Designing an antibody Fv against a liver-like fatty acid-binding protein

The target is the liver-like fatty acid-binding protein from Phlebobranchia: MVDAFLGTFVVETRNNFDGFMKGVGVPDEYIEIARKVFPTTEITKDGDSFTVKRIRPQKTTSNTFKLGEETEVETIKGDKVKVTINMVGSQMVTKGENYCVTTEMDGGKLKETITLKGHTLTRWSKRA

The starting Fv, numbered sequentially along its heavy (H:) and light (L:) chains: VH: QVQLQESGAEVMKPGASVKISCKATGYTDTVGYDEWMKQRPGGGLEYIGEILPIPSPTYYNEKFKGKATFTADTSSNTAYMQLSSLTSEDSAVYYCARFDSDGYYWGQGTTLTVSS VL: DIELTQSPATLSVTPGDSVSLSCRASQSFFGYYHWYQQKSHEPPRLLIKYNDELASGIPSRFSGSGSGTDFTLSINSVETEDFGMYFCGQSNFILLTFGGGTKLEIK

The predicted pose of the binder on its target:
């Protein structure tokens, strides 16, 4: 259930990182910098409200939401988009215009499949 | 609210090492990086780097790799910066800073004087 | 690497004046600009984060604007408590670069 996503997770591995970043328009110099940053994600729950905190050097963002309600999130590129976040089976699905994140547990790791402007990044985070 | 208390002023000889502490007090269940900055006389600020206390990743300005080393002790809510092989160029005020969900907090500064 | 040039070095004004402080980057870069205030014998204080967001507890007379390589801190109707040093900073997630500062002083 959704409680499996609660905790603190550090990105460990990525698939298609460079292709994704280039495809969404990040210049090569910035991709070199971004490759060195492994974000930490903290997911907590209070009643029916969830808080997802994305922690990077020099920038921390926080989003508090209820499932099924429209909210605003930042994409991995930093753009703000309106999304709705729901459970679909065992997956938490964040969906907005040209932006989708599917979150699931994969062998005890947090697996995120991020699609932005038709480009897809997959990453796995270990529980800290 | 979070308050950051740095260790006191230090007078050191060239070649020595020093360890500056930054203890957070107050409501501290927020997660965020502890940043370190250097300010020389004349007011210029330099970013040294930062550490996330849990799970303790570190990021360093390339200028300070080998000079500065960060550690953290989560049980005492204290971050540390060690400066090695001190020279007169290391004489400055050193600040720690932490941001949480709602704020960005700075320590009071630690004055380091390196003299023969 | 990014160099931030702040101008003017010193700006002398009378309380009630509206002023603009300039920060110019040597090149465009993917990241965010911040503005800090530092009064005598105090640590810096964040005023504006992420280009134009007012930091918590900062009066609305402060605002940030700009794009590309040119960024501005504006202070509408300077108050006596506003005199001091102002720094801009630019972050790219692994490096934070500061400008040399602008001193805002009473005329």

All structures and outcomes here are computed predictions, not measurements.

Variant 1. H:Pro55 in CDR-H2 rests against target Val10 and Ala128. What does H:Pro55Gln do? Result: it ranks higher than the start and becomes the current lead. The glutamine keeps only the Ala128 contact. Several hydrogen bonds to target Gln58 disappear, while the light chain gains packing on Val26, Tyr30 and Ile33. Removing the rigid proline may let the Fv settle differently.

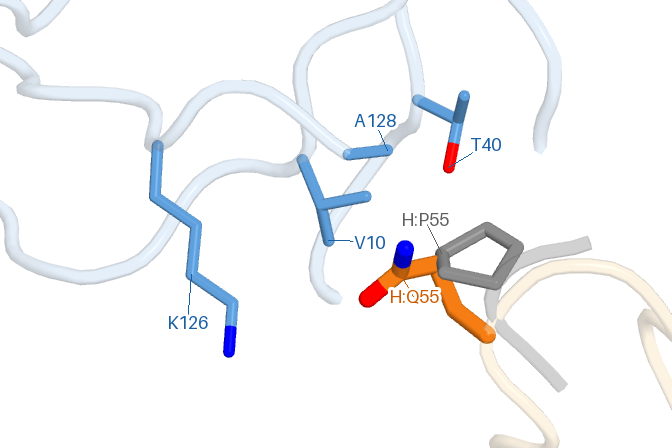
H:Pro55Gln near target Val10, Lys126 and Ala128, with the old side chain gray, the new one orange and target residues blue. Only one of the repeated predictions is pictured each time, with dashes for its possible hydrogen bonds; some don't hold up in repeat predictions, and the text doesn't count them.

Variant 2. L:Phe29 in CDR-L1 only grazes target Tyr30 in the current lead. How does the larger ring of L:Phe29Trp fare? Result: it comes out behind in the prediction. The tryptophan packs on Tyr30 and hydrogen-bonds to it through its backbone, while L:Ile94 shifts from target Val37 to Pro57. These contacts do not readily explain the decline.

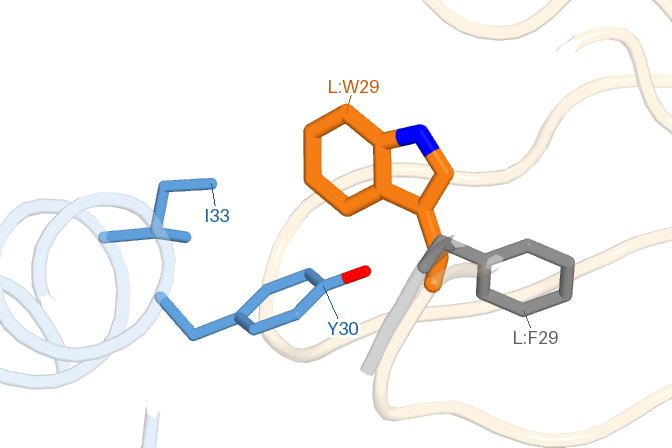
L:Phe29Trp beside target Tyr30 and Ile33.

Variant 3. L:Asn92 in CDR-L3 lies against target Tyr30, which L:Phe29 also brushes. What follows from L:Phe29Leu/L:Asn92Glu? Result: the predicted effect is strongly negative. No reliable bound arrangement emerges, so there are no contacts to interpret. A charge beside this largely nonpolar helix may be costly, but neither change is tested alone.

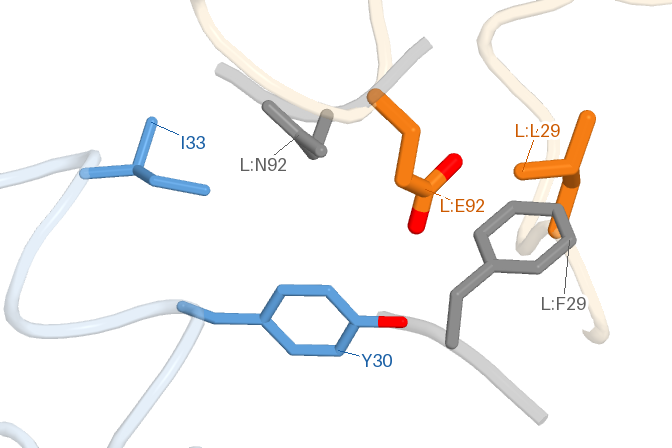
L:Phe29Leu/L:Asn92Glu with target Tyr30 and Ile33.

Variant 4. Next to the lightly engaged L:Phe29, L:Phe30 covers target Val26, Pro27 and Tyr30. Where does L:Phe29Glu/L:Phe30Tyr rank? Result: lower than the current lead. The glutamate hardly reaches Tyr30. The tyrosine hydrogen-bonds to Tyr30 and the Lys77 backbone and still packs on Tyr30, but leaves Val26 and Pro27. Lost nonpolar packing may outweigh the polar gains, though either change could be responsible.

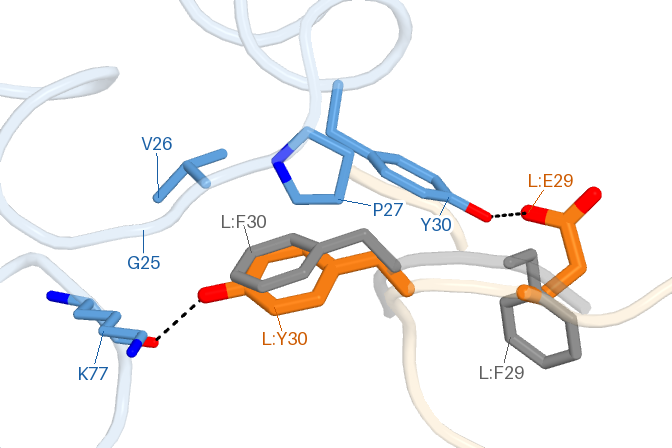
L:Phe29Glu/L:Phe30Tyr near target Val26, Pro27, Tyr30 and Lys77.

Variant 5. H:Leu52 in CDR-H2 makes only glancing contact with target Thr40 and Ile55. What is the effect of H:Leu52Met? Result: it is expected to enhance affinity, and this variant becomes the current lead. Methionine packs on Thr40, probably because its flexible, unbranched chain fits the strand surface better. H:Ser101 and L:Phe93 also gain contacts with target Lys53 and Arg56 respectively, although H:Asp29 nears the like-charged Glu42.

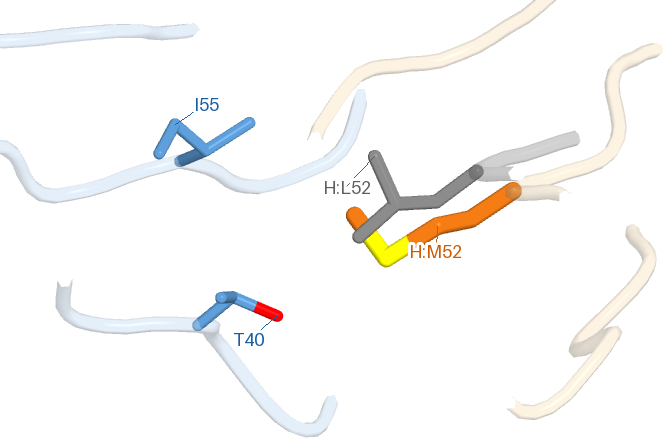
H:Leu52Met beside target Thr40 and Ile55.

Variant 6. L:Phe30 now sits against target Val26, Pro27, Tyr30 and Lys77, with a backbone hydrogen bond to Tyr30. What happens with L:Phe30Gly? Result: it ranks far lower. Glycine holds no lasting contact, and the heavy chain rearranges, losing the bond from H:Glu50 to target Gln58. The ring probably anchors CDR-L1 on this nonpolar patch, and glycine may also loosen the loop.

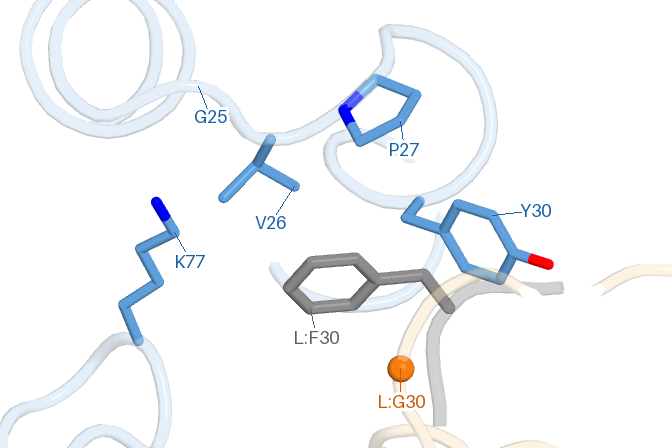
L:Phe30Gly facing target Val26, Pro27, Tyr30 and Lys77.

Variant 7. H:Glu50 in CDR-H2 touches target Pro57 and hydrogen-bonds to Gln58, while H:Phe99 in CDR-H3 lies along Gln58, Lys59 and Thr60. How does H:Glu50Gln/H:Phe99Tyr compare? Result: it falls far behind in the prediction. The glutamine stays on Pro57 without the hydrogen bond, and the tyrosine keeps only Gln58. Both lose some hold on the same target loop, so their shares of the cost cannot be separated.

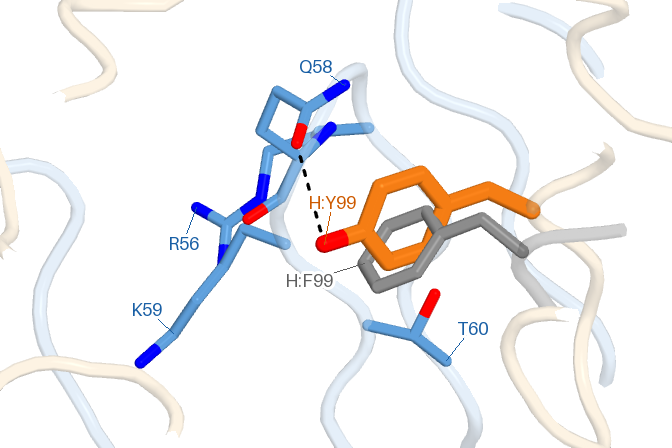
H:Phe99Tyr alongside target Arg56, Gln58, Lys59 and Thr60.

Variant 8. At that same site against target Pro57 and Gln58, what does the charge reversal H:Glu50Arg do alone? Result: it is expected to reduce affinity greatly. Arginine retains Pro57 but not the bond to Gln58, and L:Phe93 loses target Met21 and Tyr30. Both replacements at H:50 forfeit this bond, suggesting that the carboxylate suits Gln58, in a loop flanked by the positive Arg56 and Lys59.

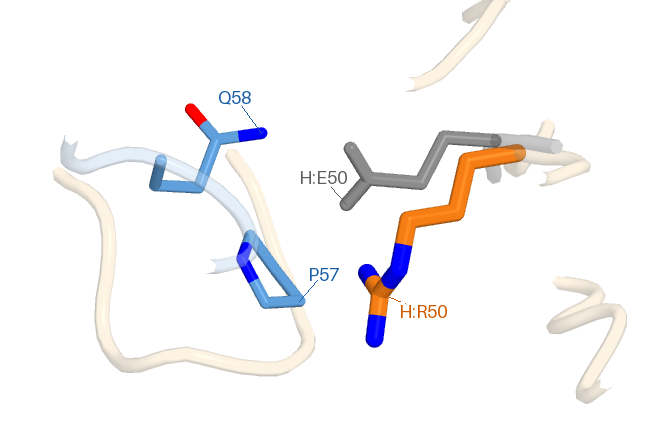
H:Glu50Arg next to target Pro57 and Gln58.

Variant 9. L:Leu96 in CDR-L3 just brushes target Gln58. How does the shorter side chain of L:Leu96Val perform? Result: it ranks much lower. Valine does pack on Gln58, but L:Phe93 slips from target Met21 and Tyr30 toward Val37, and L:Ile94 moves from Val37 to Pro57. The leucine may matter mainly by holding its loop in position.

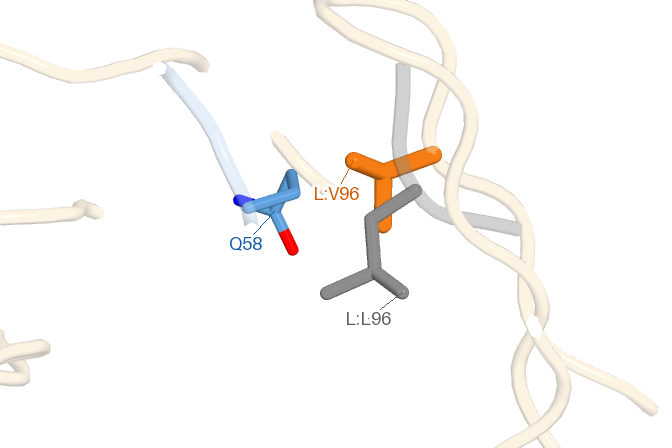
L:Leu96Val beside target Gln58.

Variant 10. H:Tyr33 in CDR-H1 spans target Ile55, Arg56 and Pro57. What comes of H:Tyr33Trp? Result: the predicted effect is negative. Tryptophan keeps Arg56 and Pro57 but gives up Ile55. Its broader ring apparently cannot follow the end of this strand as well as tyrosine does.

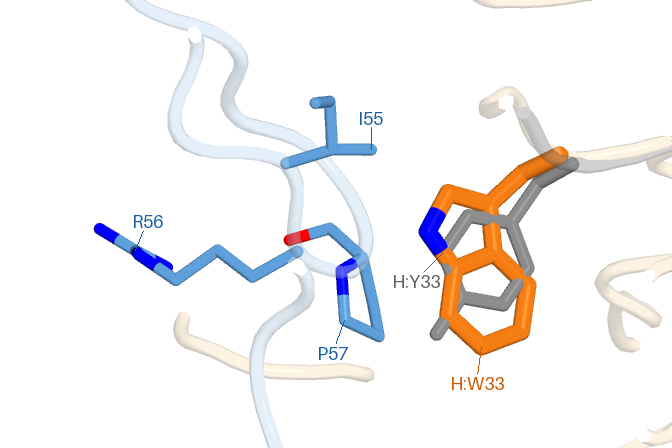
H:Tyr33Trp against target Ile55, Arg56 and Pro57.

Variant 11. H:Val31, also in CDR-H1, leans on target Ile55. Where does H:Val31Trp place? Result: it comes out behind in the prediction. The tryptophan leaves Ile55 to pack on Thr8 and Ala128 and hydrogen-bond to Thr8, while L:Phe93 loses target Arg56. As in the previous variant, extra bulk seems a poor trade for contact with Ile55.

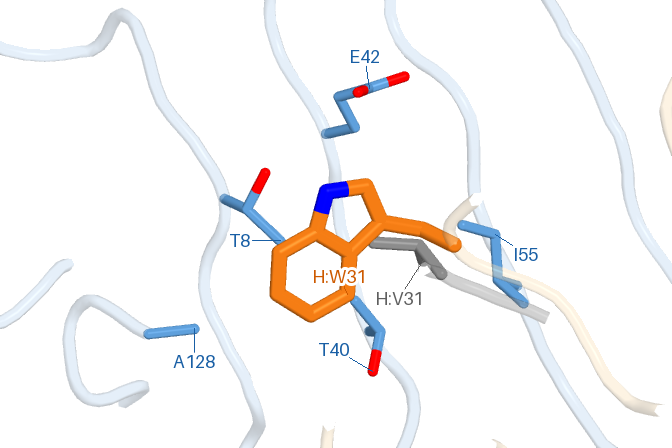
H:Val31Trp among target Thr8, Thr40, Ile55 and Ala128.

Variant 12. H:Pro57 in CDR-H2 has no consistent target contact, and H:Ser101 in CDR-H3 touches and hydrogen-bonds to target Lys53. What does H:Pro57Ile/H:Ser101Val do? Result: it ranks higher and becomes the current lead. The isoleucine only skims target Val10. The valine gives up the hydrogen bond but packs on Lys53 and Ile55, H:Phe99 also reaches Ile55, and H:Asp29 no longer sits close to Glu42. Better burial of Ile55 is a plausible reason, though neither change can be credited alone.

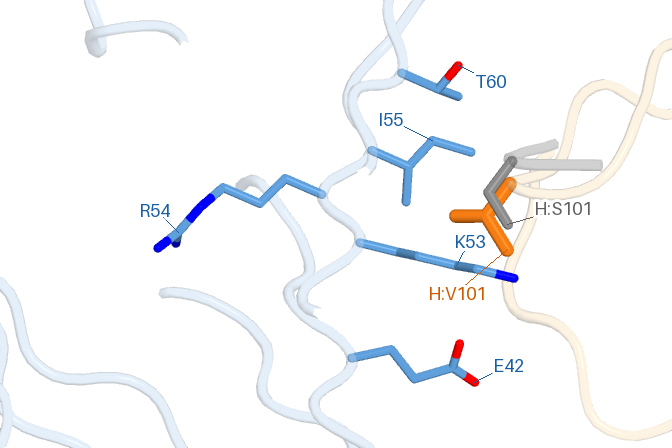
H:Ser101Val near target Lys53 and Ile55.

Variant 13. H:Phe99 now covers target Ile55, Gln58, Lys59 and Thr60. How does the small, polar replacement H:Phe99Asn fare? Result: it is expected to reduce affinity. Asparagine leaves Ile55 and scarcely meets the others. H:Val101 loses its packing, and H:Gln55 loses a hydrogen bond it has formed with target Lys126. H:Asp29 gains a salt bridge to Lys53 but again approaches Glu42. Since tyrosine also covered less of this site, a plain nonpolar ring seems the better fit.

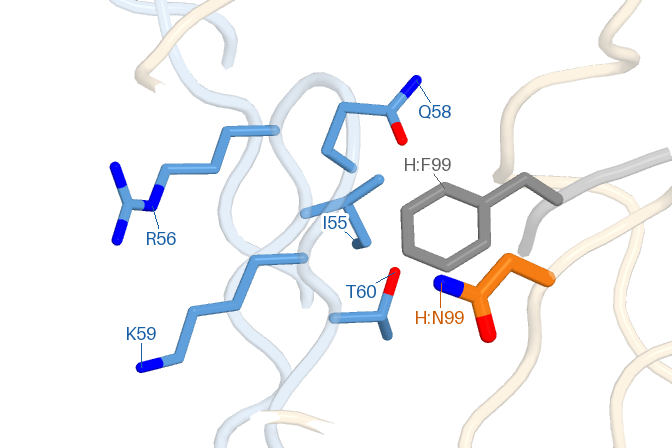
H:Phe99Asn with target Ile55, Gln58, Lys59 and Thr60.

Variant 14. L:Phe93 in CDR-L3 nestles against target Tyr30, Ile33, Ala34 and Arg56. What is the effect of L:Phe93Leu? Result: it ranks about level, and the current lead stays. Leucine loses Arg56 but keeps the helix contacts, suggesting that an aliphatic side chain can serve here. Elsewhere, H:Glu50 loses its bond to target Gln58 and H:Tyr59 gains one to the Lys36 backbone, so the Gln58 bond alone probably does not explain the results at H:50.

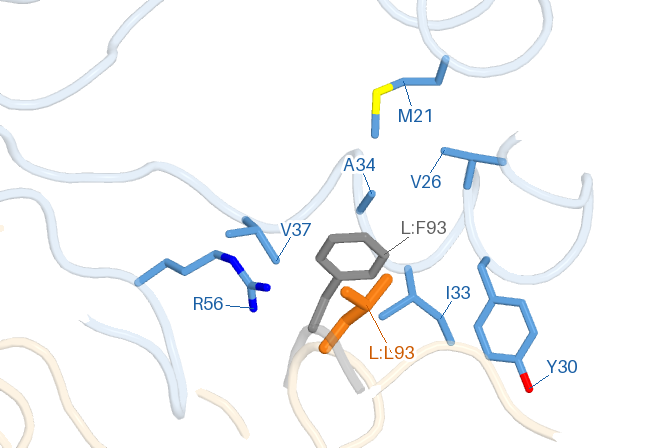
L:Phe93Leu among target Tyr30, Ile33, Ala34 and Arg56.

The best design overall is variant 12, carrying H:Leu52Met/H:Pro55Gln/H:Pro57Ile/H:Ser101Val. It ranks far higher than the start, and its interface is predicted with confidence.

Its sequences are: VH: QVQLQESGAEVMKPGASVKISCKATGYTDTVGYDEWMKQRPGGGLEYIGEIMPIQSITYYNEKFKGKATFTADTSSNTAYMQLSSLTSEDSAVYYCARFDVDGYYWGQGTTLTVSS VL: DIELTQSPATLSVTPGDSVSLSCRASQSFFGYYHWYQQKSHEPPRLLIKYNDELASGIPSRFSGSGSGTDFTLSINSVETEDFGMYFCGQSNFILLTFGGGTKLEIK

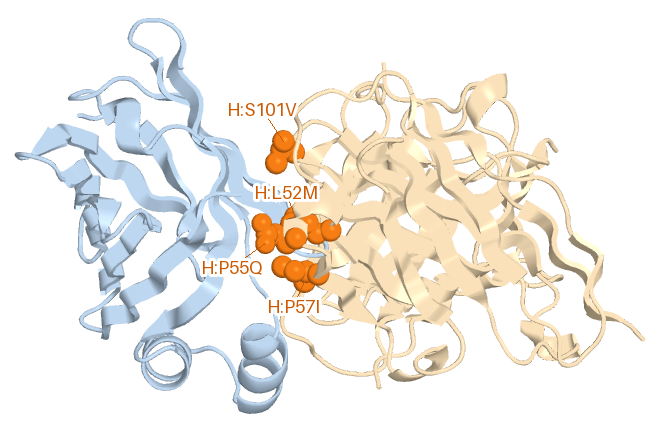
The final complex, with the target pale blue, the binder pale orange and side chains that differ from the start as orange spheres.

What does this target want from a binder? On the strand and loop from target Lys53 to Thr60, the predictions favor close packing around Ile55 by H:Tyr33, H:Phe99 and H:Val101, the last introduced together with H:Ile57. They also favor an acidic H:Glu50 facing Gln58. In the final model, H:Asp102 forms a salt bridge with Lys53, and L:Tyr32 and L:Tyr50 hold Lys59, though these positions are not varied. Nearby, flexible side chains do well: H:Met52 on target Thr40, and H:Gln55 by Val10 and Lys126.

Around target Val26, Pro27, Tyr30 and Ile33, the predictions favor nonpolar cover, with phenylalanine at L:30 and either phenylalanine or leucine at L:93. L:Phe29 and L:Leu96 are worth keeping despite their modest direct contact.

The predictions disfavor tryptophan at H:31, H:33 or L:29, a positive charge at H:50, and smaller side chains at L:30, L:96 or H:99. Glutamates introduced near target Tyr30 also fare poorly, though only in paired changes. Throughout, an added hydrogen bond or salt bridge is no guarantee of a better prediction when nonpolar packing is lost.